User: The target is the chaperone NapD from Alphaproteobacteria: MSISSLVMHVRPEAIDAVTVALGEFEGVELHAVTEDSRLVVTVDQPDNRKASDTLTRLQGLSGVLNASLIYNYFEPDTDAKEEGDDSL

The starting nanobody, numbered sequentially rather than by an antibody scheme: EVQLVESGGGLVEAGGSLRLSCVASGLTRPLKSLAWFRQVPGQEREFVSHIRARDDRTYYADSVKGRFTISRDNAKNAMYLQMNELKPDDTAVYYCAAAYVRISAVSSPSLYTFWGQGTQVTVSS

Advisor: All structures and outcomes here are computed, and none has been checked by experiment.

User: Does Y100L/R102S/L111K reduce the binder's affinity for the target?

Advisor: Yes, the predicted drop is large, leaving no reliable binding mode. In the starting CDR3, Tyr100 rests against target Val20, Arg102 forms a salt bridge with target Glu29, and Leu111 covers the target strand from Leu30 to Val33. The variant shrinks the first, removes the bridge and puts a charge on a largely nonpolar patch. Any of these could be responsible.

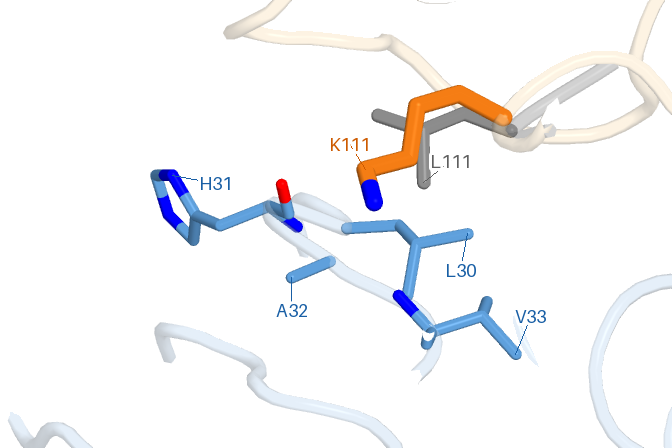
L111K laid onto the starting pose beside target Leu30, His31, Ala32 and Val33, with the old side chain gray, the new one orange and target residues blue. Each close-up shows one of several predicted models, with close polar atoms joined by dashes; the discussion ignores those that don't recur across predictions.

User: Could L111F alone weaken the interaction?

Advisor: Yes, it likely weakens it greatly, and the model cannot place the binder with confidence. Phenylalanine is hydrophobic like leucine, so its larger, rigid ring may simply fit the strand poorly.

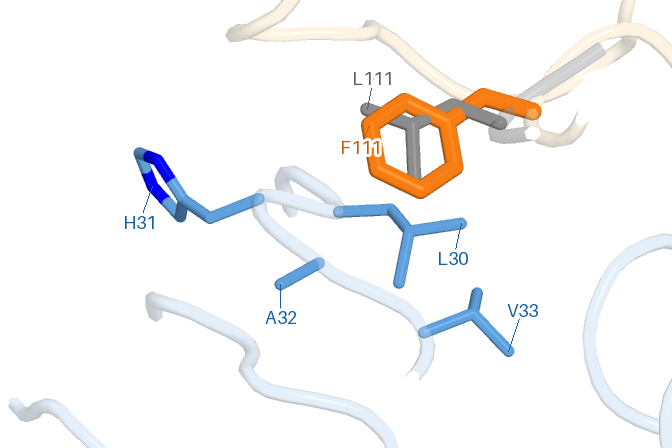
L111F beside target Leu30, His31, Ala32 and Val33.

User: Up, down, or flat: binding after V101A/S104L?

Advisor: Far down in the prediction, with no dependable pose. Binder Val101 normally sits against target Leu22 and Leu30, while binder Ser104 hydrogen-bonds with target Glu29, Leu30 and His31. Alanine offers less hydrophobic surface, and leucine replaces a small hydroxyl with bulk, but their effects cannot be separated.

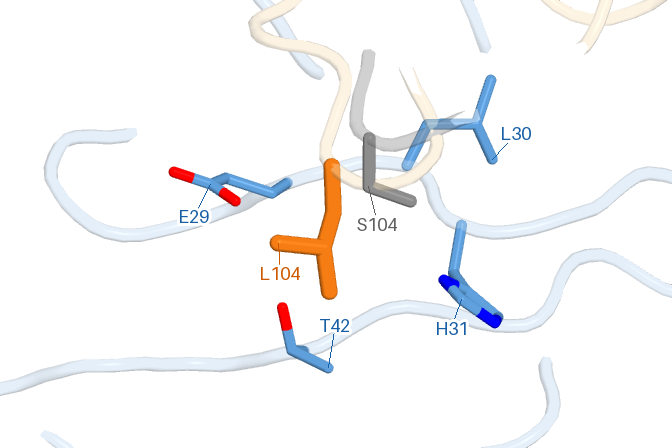
S104L with target Glu29, Leu30, His31 and Thr42.

User: Does R29Y/V101L/S104L undermine what the baseline already does well?

Advisor: Yes, predicted binding falls sharply and the pose becomes uncertain. Arg29 in the binder's CDR1 had a salt bridge to target Glu24 and a hydrogen bond to the backbone of target Val20. Tyrosine removes its charge, while both leucines may crowd CDR3. S104L recurs, making it a suspect without isolating it.

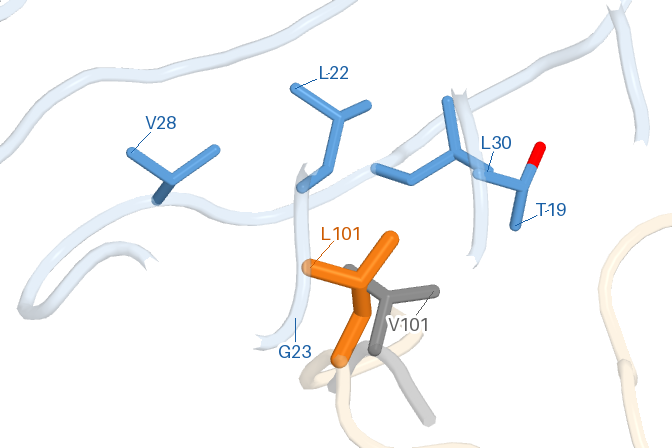
V101L among target Thr19, Leu22, Gly23, Val28 and Leu30.

User: How does R29N/R102T/A105S change affinity?

Advisor: It raises predicted affinity, so this variant becomes the baseline. Binder Asn29 only grazes the target. Binder Thr102 gives up the salt bridge but still touches target Glu29 and keeps the backbone hydrogen bond with target Leu30. Where binder Ala105 merely brushed target His31, serine hydrogen-bonds to its backbone and side chain.

The pose also shifts. Binder Val101 now reaches target Thr19 and Gly23, and binder Ser104 swaps its hydrogen bond to Glu29 for another to Leu30. No single substitution can take the credit, but the original arginines' salt bridges appear dispensable.

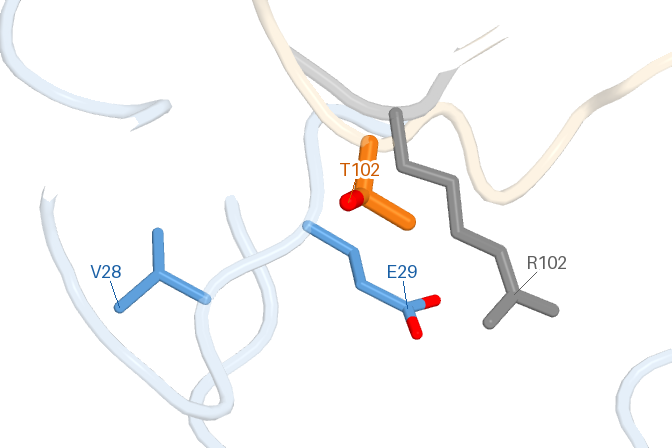
R102T beside target Val28 and Glu29.

User: Does S105W reduce affinity?

Advisor: Yes, drastically in the model, which finds no convincing complex. Tryptophan removes the hydroxyl that engages target His31 and probably needs more room than this spot offers.

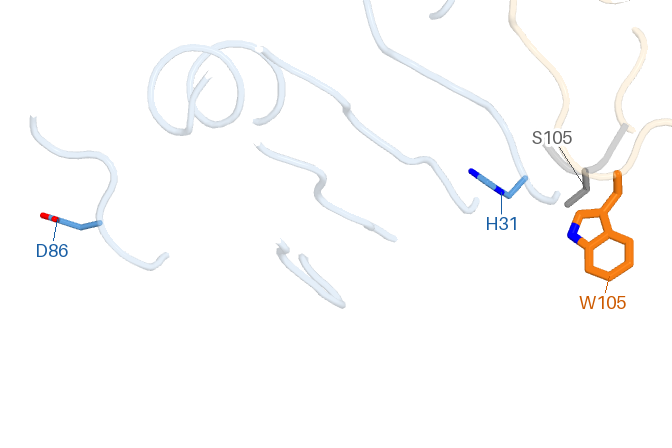
S105W with target His31 and Asp86.

User: Could V101E weaken the interaction?

Advisor: Yes, a severe loss is predicted, with no settled pose. Binder Val101 nestles between target Leu30 and the helix bearing Thr19, Leu22 and Gly23. Glutamate would probably have to shed water there without a positive partner to compensate.

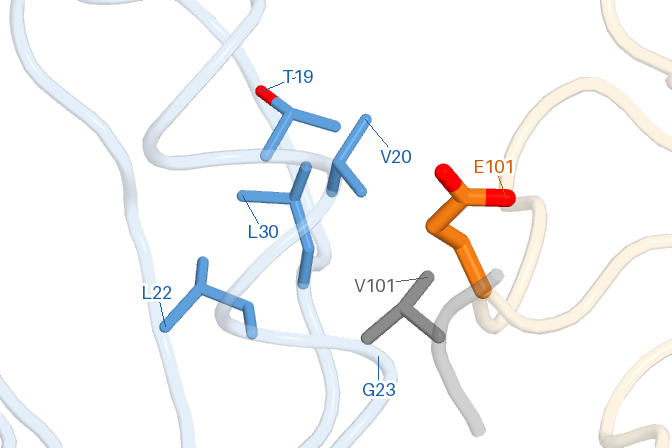
V101E among target Thr19, Val20, Leu22, Gly23 and Leu30.

User: Up, down, or flat after R57A/S107D?

Advisor: Down, by the prediction. Neither binder position, 57 in CDR2 or 107 in CDR3, touches the target consistently before or after, so contacts do not explain it. Making the binder more negative may be unhelpful against this acidic target.

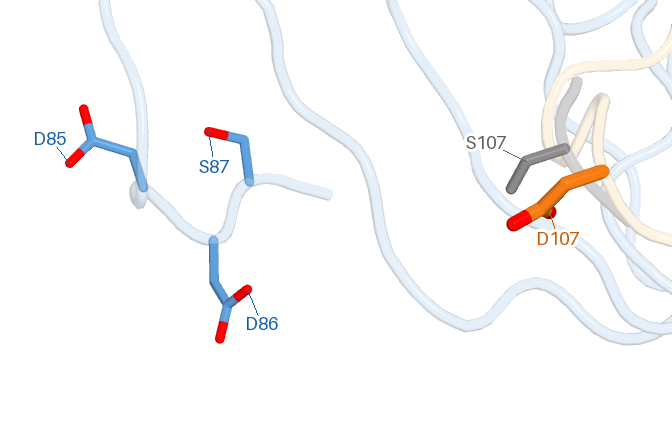
S107D with target Asp85, Asp86 and Ser87.

User: Does S105I undermine the baseline?

Advisor: Yes, modelled binding suffers heavily and no trustworthy pose remains. Isoleucine's branched side chain cannot hydrogen-bond to target His31. Since alanine was workable in the starting design, bulk probably matters beyond the missing hydroxyl.

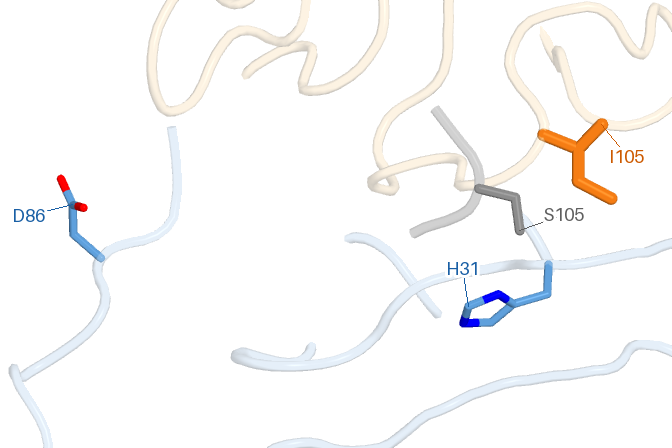
S105I with target His31 and Asp86.

User: How does R52H/T102P/L111F change affinity?

Advisor: It probably lowers it greatly, as the predicted docking becomes unreliable. In the baseline, Arg52 of CDR2 forms a salt bridge with target Glu29, which the shorter, mostly neutral histidine is unlikely to keep. Proline lacks an amide hydrogen and could disturb backbone pairing with target Leu30. L111F was already damaging alone, so the other substitutions remain hard to judge.

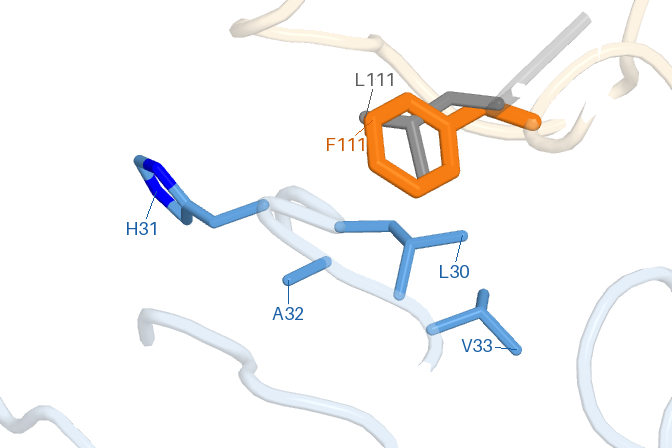
L111F next to target Leu30, His31, Ala32 and Val33.

User: Does K32Q/S107G reduce affinity?

Advisor: No, it raises predicted affinity, and both substitutions join the baseline. Gln32 in CDR1 keeps lysine's hydrogen bond to the backbone of target Gly23, so that bond needs no charge. Binder Arg54 now bonds to the same residue's backbone. Gly107, like serine, makes no lasting contact, though it may let CDR3 relax. Which substitution helps is unresolved.

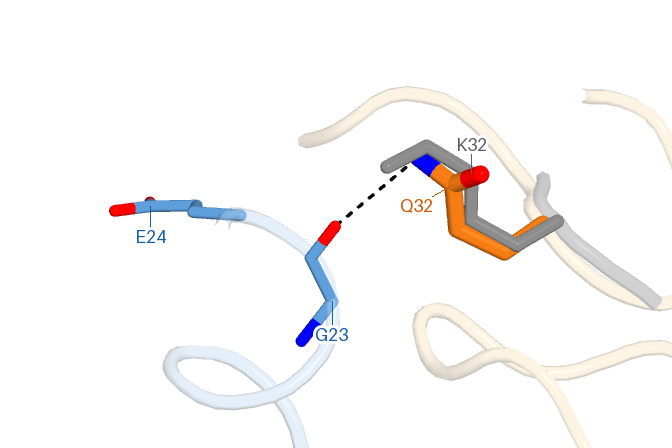
K32Q beside target Gly23 and Glu24.

User: Could V101T/S105D weaken the interaction?

Advisor: Yes, it likely weakens it severely, leaving the binder's placement uncertain. Threonine keeps valine's shape but brings a hydroxyl toward target Leu22 and Leu30. Aspartate adds charge and cannot donate hydrogen bonds as serine can at target His31. Either could account for the loss.

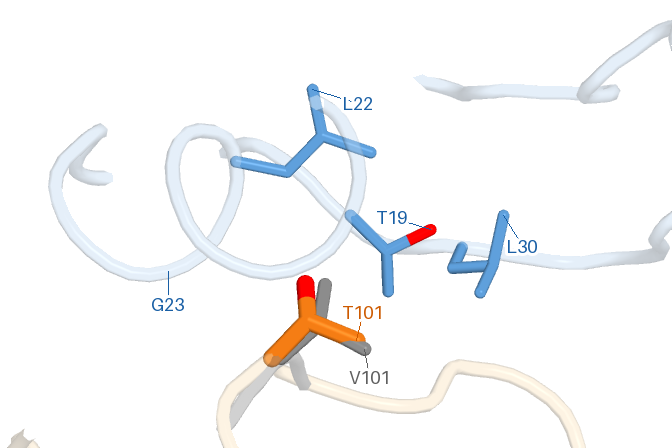
V101T among target Thr19, Leu22, Gly23 and Leu30.

User: Up, down, or flat after S104A?

Advisor: About flat in the prediction, so the baseline keeps serine. Binder Ala104 retains the backbone pairing with target Leu30 and leans against target His31. The hydroxyl's bonds disappear, as does one from binder Ser105 to His31, while binder Gln32 settles against target Gly23. Small size seems to matter more at 104 than the hydroxyl.

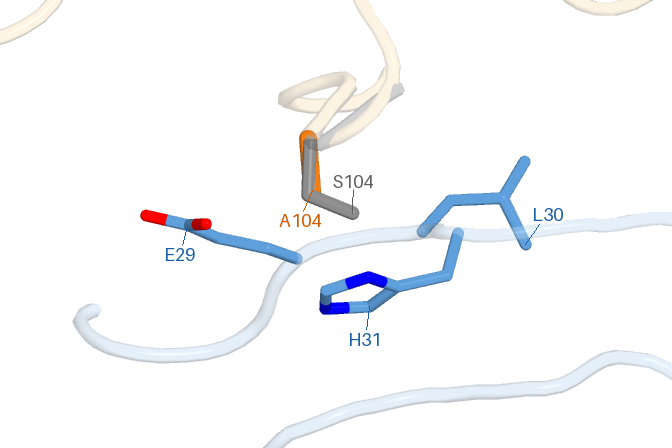
S104A with target Glu29, Leu30 and His31.

User: Does R54D/S104T undermine the baseline?

Advisor: Yes, the predicted damage is large, with no credible pose. Arg54 in CDR2 bonds to the backbone of target Gly23 and lies against target Glu26, which could repel aspartate. Threonine adds a methyl group at 104, where the binder runs close to the target strand. Both are plausible causes.

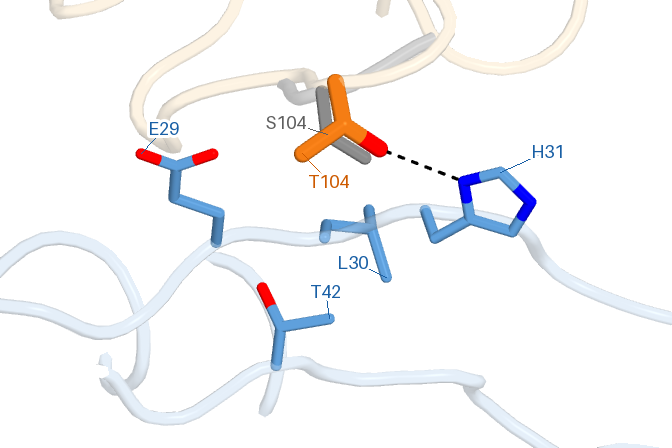
S104T with target Glu29, Leu30, His31 and Thr42.

User: How does R54M/I103M/S104T change affinity?

Advisor: It probably lowers it sharply, and the modelled complex is again unreliable. Methionine cannot reproduce binder Arg54's hydrogen bond, while binder Ile103 had only slight contact with target Leu30. Like the previous variant, this one both removes Arg54 and introduces Thr104, so neither is singled out.

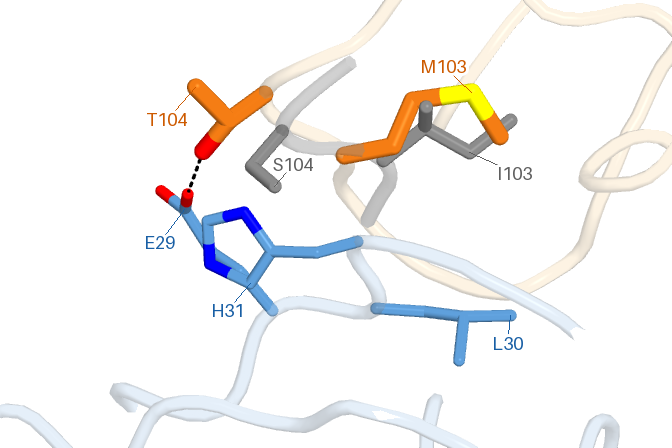
S104T and I103M with target Glu29, Leu30 and His31.

User: Does T102N reduce affinity?

Advisor: Yes, predicted affinity falls. Asparagine keeps both the contact with target Glu29 and the backbone bond to target Leu30, so contacts offer no explanation. Threonine's greater preference for an extended backbone might suit this pairing.

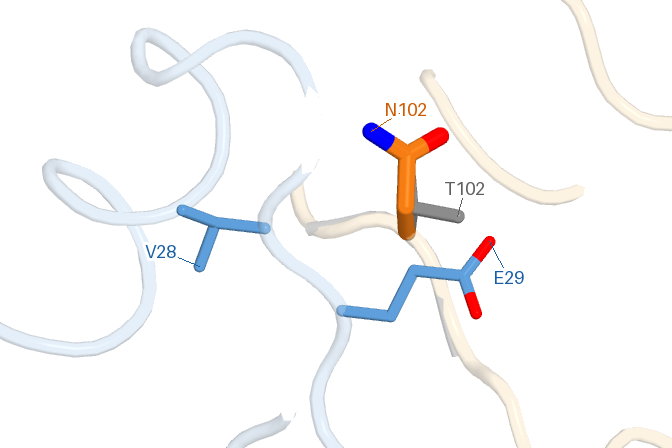
T102N beside target Val28 and Glu29.

User: Could R52K weaken the interaction?

Advisor: Unlikely; it is predicted to strengthen it, and it enters the baseline. Lysine preserves the salt bridge to target Glu29, and binder Gln32 gains close contact with target Gly23. The slimmer side chain may let the loops seat more snugly.

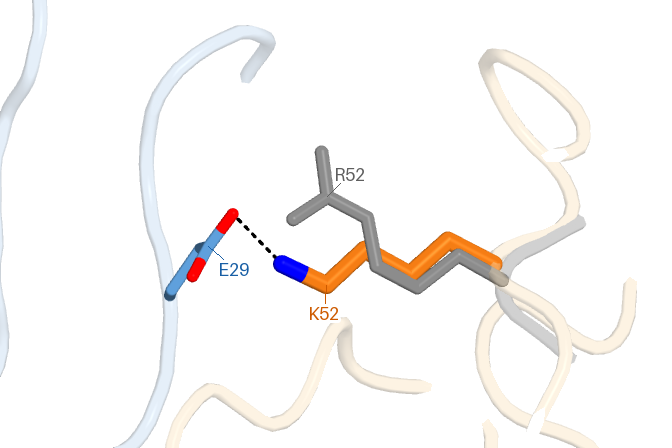
R52K with target Glu29.

User: Which design comes out best overall?

Advisor: The one carrying R29N/K32Q/R52K/R102T/A105S/S107G has a confidently modelled interface and far better predicted binding than the start: EVQLVESGGGLVEAGGSLRLSCVASGLTNPLQSLAWFRQVPGQEREFVSHIKARDDRTYYADSVKGRFTISRDNAKNAMYLQMNELKPDDTAVYYCAAAYVTISSVGSPSLYTFWGQGTQVTVSS

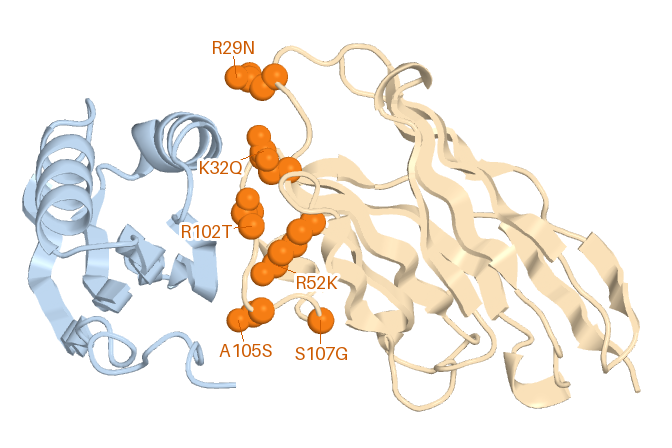
The final complex, with the target pale blue, the binder pale orange and side chains that differ from the start as orange spheres.

User: What does this target want from a binder?

Advisor: The predictions favor a CDR3 that pairs its backbone with target Leu30 through positions 102 and 104. They prefer threonine over asparagine at 102, a small serine or alanine at 104, and serine at 105 to hydrogen-bond with target His31. Nonpolar contact comes from binder Tyr100 on target Val20, Val101 between the target's helix and strand, and Leu111 on target Ala32.

Around that core, they favor lysine at 52 for target Glu29, and hydrogen-bond donors such as binder Gln32 and Arg54 for the backbone of target Gly23. They argue most clearly against negative charge at 101, bulk at 105 and phenylalanine at 111. Larger residues at 104, losing Arg54 and adding acidic residues elsewhere also look risky, though that evidence comes only from combined substitutions.